# Side-chain swaps in a minibinder against a polyketide cyclase/dehydrase

The target is a polyketide cyclase/dehydrase family protein from Pentapetalae. Its binding site combines loops and a helical face, with hydrophobic residues bordered by polar and basic ones.

Target sequence: MSSNQCGSSLVQTIDAPLSLVWSIIRRFDHPQAYKQFVKSCSLSFGDGDIGSVREVMVVSGLPAATSTERLDQLDDELHVMMVSIIGGDHRLVNYRSTVTLHEIDEEVSGGGKTVVVESYVVDVPDGSSKEDTCSFADMIIGCNLRSLARVTEKMAKL

Starting minibinder, 84 residues: MTAKEFIELFIRGLKIIEKEMATLSEDNKYKVRMSNFKVLRKYLDLVQENEDDPEMIKEILKEFGEAMDAISGFVAELLEEENQ

In silico complex, binder last:
Amino acid sequence: MSSNQCGSSLVQTIDAPLSLVWSIIRRFDHPQAYKQFVKSCSLSFGDGDIGSVREVMVVSGLPAATSTERLDQLDDELHVMMVSIIGGDHRLVNYRSTVTLHEIDEEVSGGGKTVVVESYVVDVPDGSSKEDTCSFADMIIGCNLRSLARVTEKMAKL
Amino acid sequence: MTAKEFIELFIRGLKIIEKEMATLSEDNKYKVRMSNFKVLRKYLDLVQENEDDPEMIKEILKEFGEAMDAISGFVAELLEEENQ
């Protein structure tokens, strides 16, 4: 990783089946299903498949206002999703992430648990430190993954 | 109180902060917005963890209000610094 880049991986264990968790996180055109800071989202290009671009509006007063994001990979067999941030009003430059889902067998519960791994790399803008940039990115990802867990665990109990 | 209801409350507080910092430099506005995000993250997590505990929600909202007041104080400090 270069001196002007940072990256991290966050891991979230979810007490819900992988297929259920995937059904929510794969919805490129509807990240607000689990992302709490997203006020609105619409596709500016494509129909939600690979190559689609979404325009995300974030709640006001946060260090981001809008985000333009492209779906780079969506593999429903391997449960891999890759997204790049390609524009918007924020300080995340060349942000790209990879999400993978993994099932953990649970002998007791009669259903699997899901491990979500979200990894990213982002450039560190002038006037910011690697620590501040990674801390901000980690906070966003962590909040979104915790929300994903809460939403899908509630759905699994229905 | 749900996470959605808390976010609505937080947004009302943010409107006040945005007005207070209207004349700040963009770099100082960014610092305030980062402070806003740290408060949001902390108290949203606490609300989600305690949705079914009204006594705990009361305490969480009291501390949240104090944190937002502290952000207003931070804005006032930055405004004073920029006017030197």

All structures here are predicted, and each binding outcome is computed from them rather than measured.

## 1. L44F

Binder L44, in helix 2, rests against target F37. Swapping it for phenylalanine leaves predicted binding about the same. The ring lies against target Q36 instead, apparently trading one contact for another, and the starting design stays.

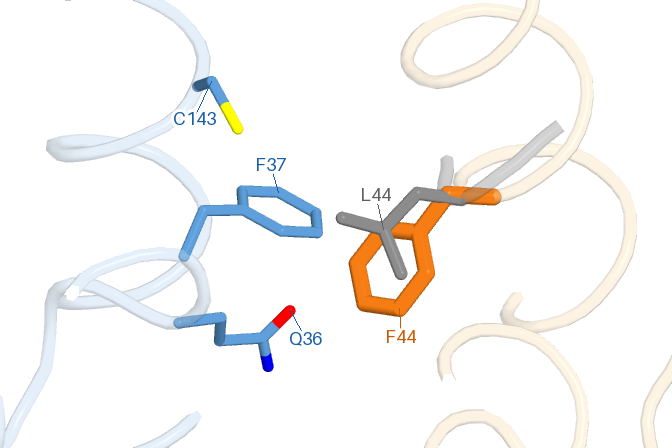
L44F beside target Q36, F37 and C143, with the old side chain gray, the new one orange and target residues blue. Here and below, any dashes link polar atoms that lie close in one sampled model; the text follows the consensus of the predictions, so the two can differ.

## 2. E18Y and Y30R

Binder E18 in helix 1 grazes target G61, while Y30 in helix 2 lies against target P63 and R91. The pair of swaps is predicted to impair binding and is dropped. The binder adopts a different pose, with Y18 on target E77 and L78 and R30 just reaching target E103. Losing the Y30 packing may contribute, but the swaps are not tested separately.

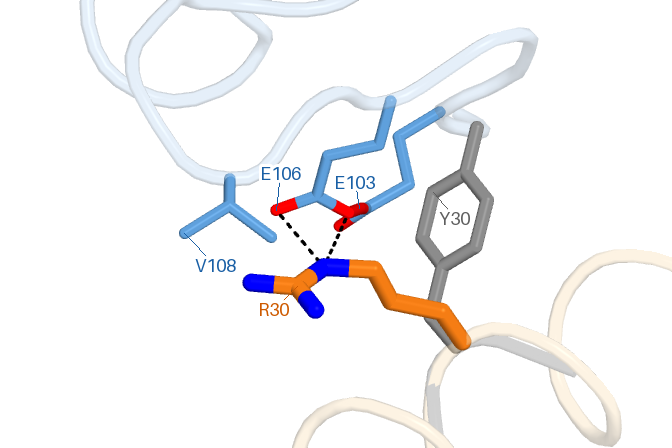
Y30R near target E103, E106 and V108, with the old binder laid onto the new pose.

## 3. I11D

Binder I11, in helix 1, contacts target V59. With aspartate here, computed binding goes up sharply, and this becomes the best design so far. D11 only brushes target S60, so its contacts do not explain the size of the gain.

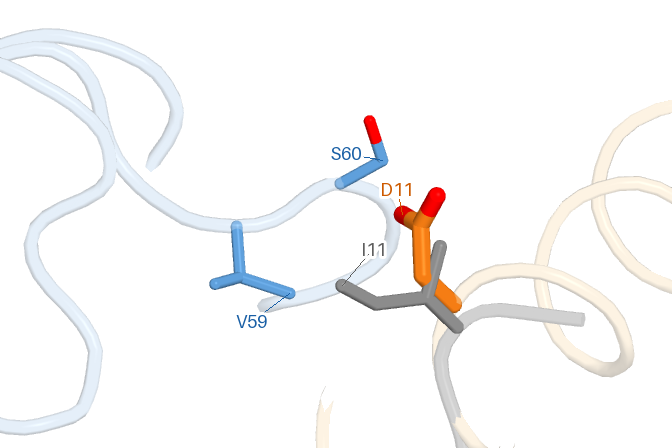
I11D beside target V59 and S60.

## 4. Y30F and L44F

In binder helix 2, Y30 meets target P63 and R91, and L44 now meets target Q36 and F37. With phenylalanine at both, the predicted effect is negative, and neither is kept. Both rings retain those partners. Elsewhere, binder Q48 loses a hydrogen bond to target Q36, and binder R41 nears the like-charged target R146. These shifts may outweigh gains such as a salt bridge from binder E49 to target R150.

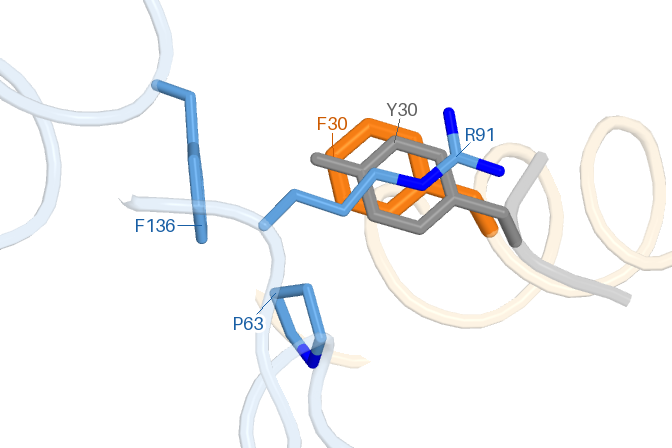
Y30F beside target P63, R91 and F136.

## 5. L40F

Binder L40, in helix 2, sits against target F37 and L62. The phenylalanine variant is predicted to bind much more weakly and is discarded. F40 keeps both partners, but binder L44 loses target F37 and binder R41 approaches target R146. The rigid ring probably crowds this spot and disturbs its neighbors.

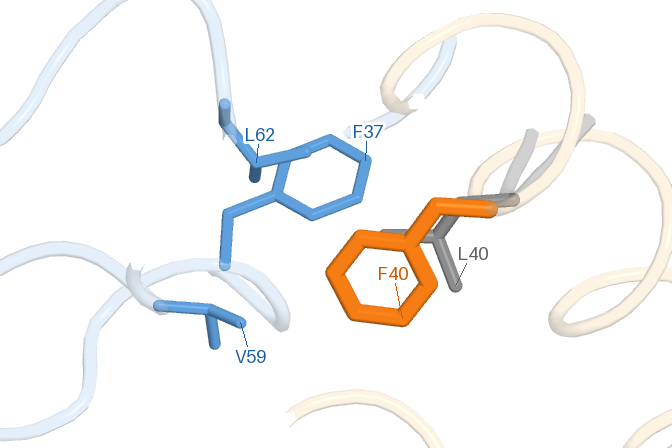
L40F beside target F37, V59 and L62.

## 6. F37Y

Binder F37, in helix 2, is surrounded by target F37, L62, P63, F136, M139 and I140. Computed binding goes down with tyrosine, so phenylalanine stays. Y37 keeps these contacts and adds hydrogen bonds to the backbone of target M139 and I140. Those bonds may not repay the cost of burying a hydroxyl in a hydrophobic pocket.

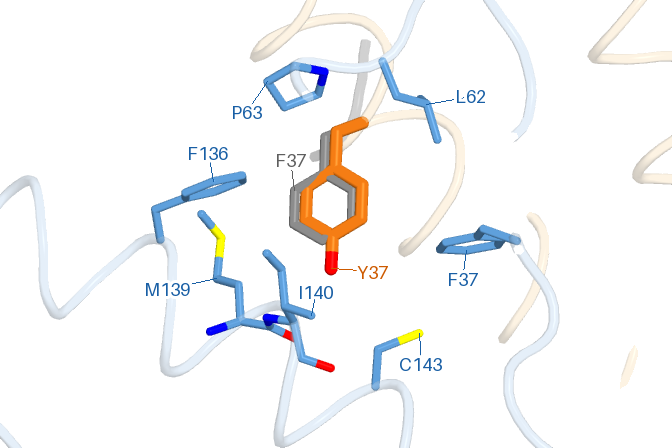
F37Y among target F37, L62, P63, F136, M139, I140 and C143.

## 7. A3S and D45W

Binder A3 in helix 1 lightly touches target Q36, and D45 in helix 2 forms a salt bridge with target R146. Together the swaps are predicted to impair binding severely, and both are dropped. The variant cannot be placed reliably on the target. Replacing the salt bridge with a bulky ring is a plausible cause, although a role for A3S is not excluded.

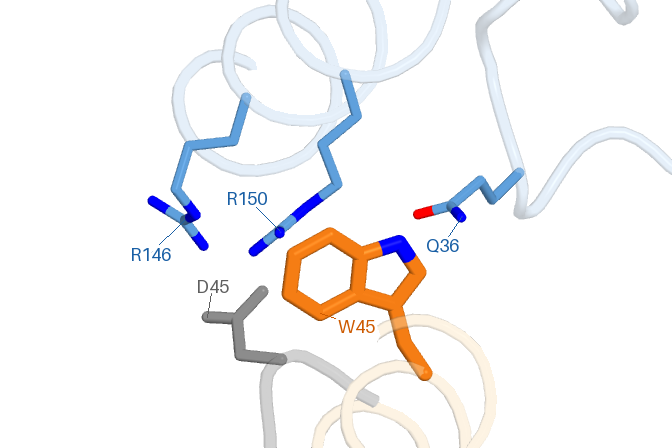
D45W near target Q36, R146 and R150, with the variant laid onto the earlier design's pose.

## 8. L14A

Binder L14, in helix 1, lies against target G61. The alanine variant is predicted to bind more tightly, and L14A joins I11D in the best design so far. A14 contacts target S60, and binder D11 gains a salt bridge with target K39. A smaller side chain may let the helix settle against this loop. The gain comes despite lost contacts with target Q36 and the approach of binder K15 and R41 to target K39 and R146, respectively.

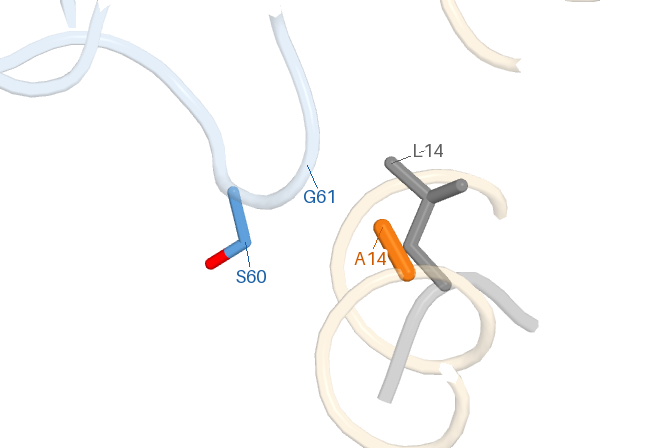
L14A beside target S60 and G61.

## 9. I7V

Binder I7, in helix 1, touches target Q36, F37 and V59. Shortening it to valine has a neutral predicted effect, and the swap is not adopted in this round. V7 no longer reaches target F37, while binder A3 and L44 pick up target Q36, which may compensate.

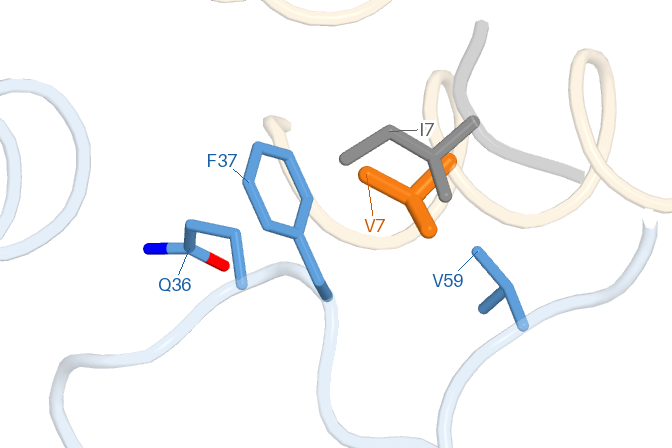
I7V beside target Q36, F37 and V59.

## 10. I7V and R41V

This round pairs I7V with a swap at binder R41, which in helix 2 contacts target M139 and C143 and lies close to target R146. The combination is predicted to improve binding, and both swaps are carried forward. V7 touches target Q36 and V59, and V41 keeps the M139 and C143 contacts without a positive charge. Because I7V alone is neutral, R41V probably drives the gain by relieving repulsion, even though binder D27 loses its salt bridge with target R91.

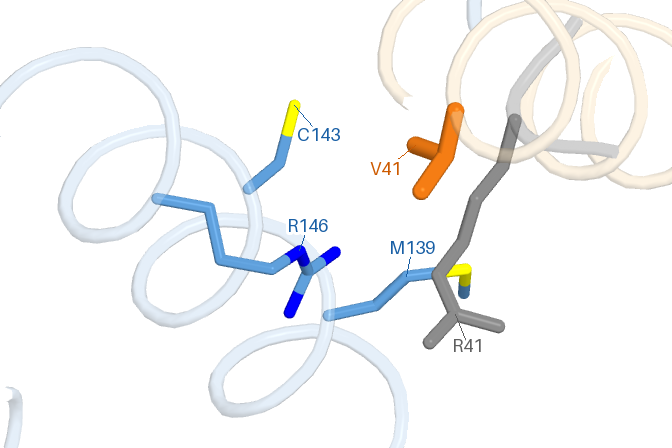
R41V beside target M139, C143 and R146.

## 11. G13D and Q48E

Binder G13 in helix 1 has no stable target contact. Q48 in helix 2 hydrogen-bonds to target Q36 and S147 and rests against S147 and R150. Computed binding holds level, and neither swap is kept. D13 stays off the interface, while E48 retains the contacts and adds a salt bridge with target R150. The cost of desolvating the charges may cancel its benefit.

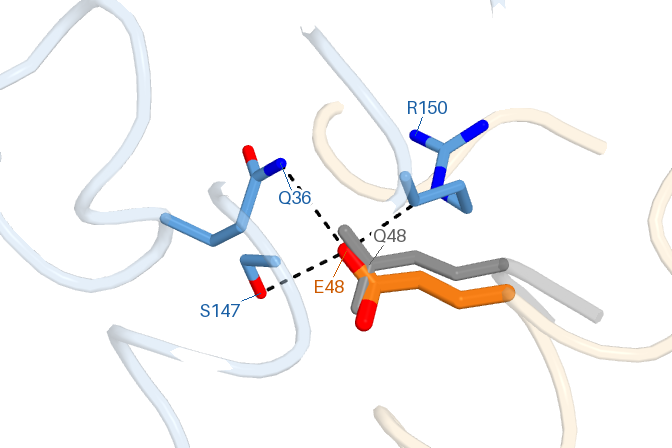
Q48E beside target Q36, S147 and R150.

## 12. Q48M

Methionine replaces the same binder glutamine, the partner of target Q36, S147 and R150. Predicted binding is essentially unchanged, so Q48 remains. M48 gives up the side-chain hydrogen bonds but still lies against target S147 and R150, and its backbone hydrogen-bonds to R150. The glutamine's polar contacts therefore seem replaceable.

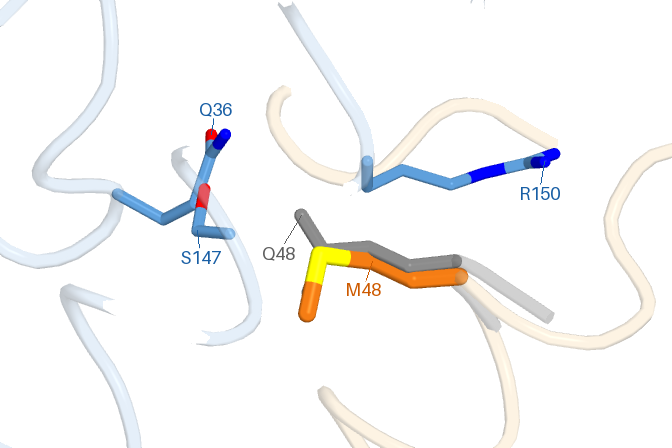
Q48M beside target Q36, S147 and R150.

## 13. L40M

Binder L40 still contacts target F37 and L62. The methionine variant is predicted to bind about as well and is not adopted. M40 keeps both partners, and binder K15 gains contact with target S60. A flexible chain apparently fits where the ring in round 5 does not.

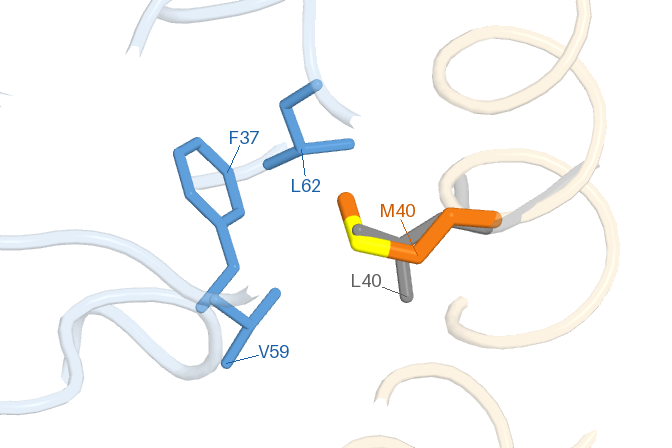
L40M beside target F37, V59 and L62.

## 14. R33Y

Binder R33, in helix 2, runs along target G61, L62 and P63. Tyrosine makes little difference to computed binding, and arginine stays. Y33 covers the same residues, while binder E18 gains a hydrogen bond to the backbone of target G61. Covering the loop may matter more here than charge.

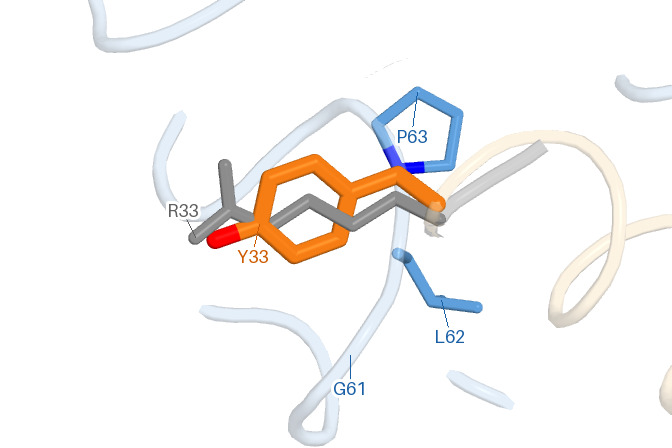
R33Y beside target G61, L62 and P63.

## 15. F37Y

Binder F37 fills the same hydrophobic pocket as in round 6, now in a design that also carries I7V, L14A and R41V. The tyrosine variant is again predicted to bind more weakly and is dropped. Y37 hydrogen-bonds to the backbone of target I140 but loses contact with target F37. The repeated result suggests that the pocket prefers a nonpolar ring.

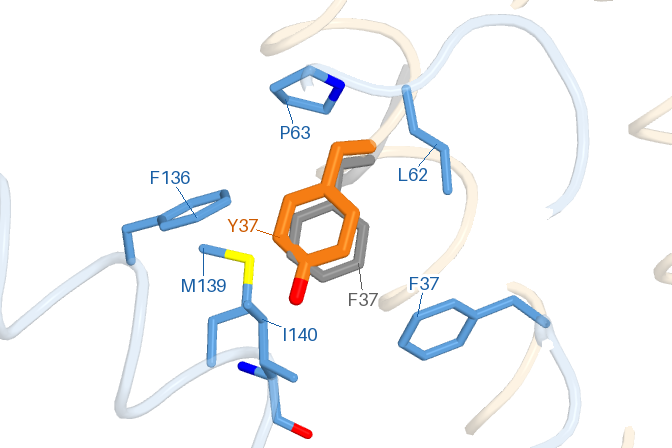
F37Y among target F37, L62, P63, F136, M139 and I140.

## 16. E18T

Binder E18, in helix 1, now rests against target G61. The predicted effect of threonine is neutral, and glutamate is retained. T18 only skims G61, which suggests that this contact contributes little.

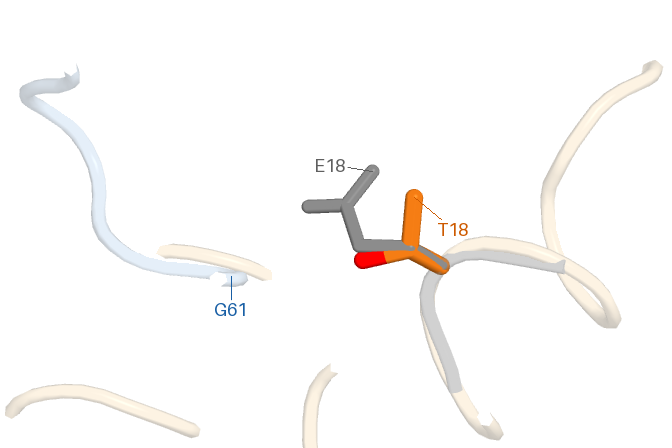
E18T beside target G61.

## 17. M56E

Binder M56, in helix 3, makes no lasting contact with the target. With glutamate, computed binding stays about where it was, and the swap is not kept. E56 is also away from the interface, which probably accounts for the result.

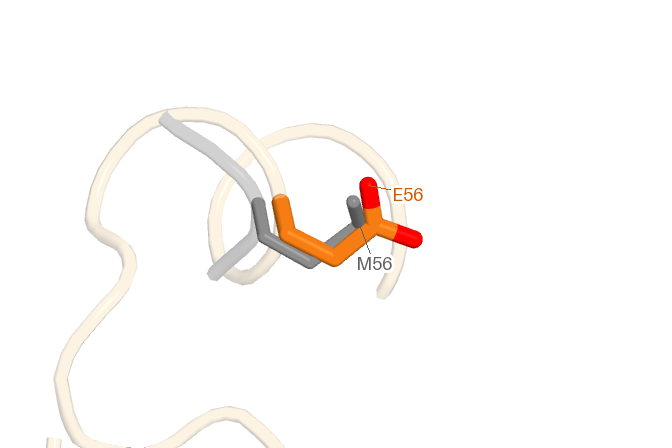
M56E, with no target residue close enough to be drawn.

## The best design and what the target favors

The best design overall carries I7V, I11D, L14A and R41V. It is predicted to bind far more tightly than the start, and its interface is modelled with confidence.

Final sequence: MTAKEFVELFDRGAKIIEKEMATLSEDNKYKVRMSNFKVLVKYLDLVQENEDDPEMIKEILKEFGEAMDAISGFVAELLEEENQ

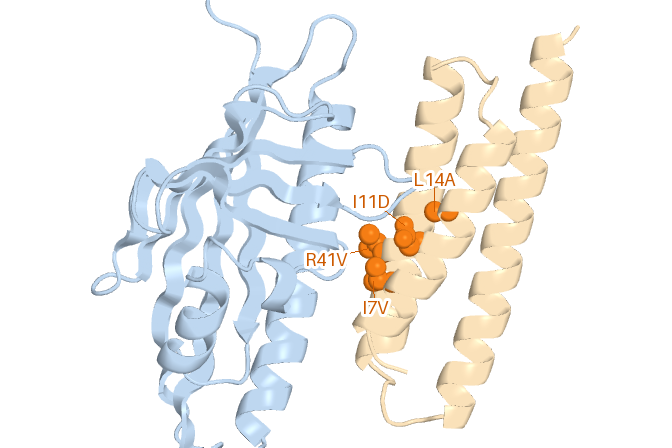
The final complex, with the target pale blue, the binder pale orange and side chains that differ from the start as orange spheres.

The predictions favor a hydrophobic center on binder helix 2: phenylalanine at 37 in the target pocket, leucine or methionine at 40, and a small nonpolar residue such as valine at 41. Around it, binder Y30 covers target P63 and R91, and binder D45 pairs with target R146. Both seem worth keeping, although they are changed only in paired swaps.

On helix 1, the predictions favor alanine at 14 and aspartate at 11, which in the final model pairs with target K39 and hydrogen-bonds to target S60. Binder positions 7, 18, 33, 44, 48 and 56 tolerate the single swaps tried. The features to avoid are a hydroxyl on the ring at 37, an aromatic ring at 40 and, probably, bulk at 14 or a positive charge at 41 beside target R146.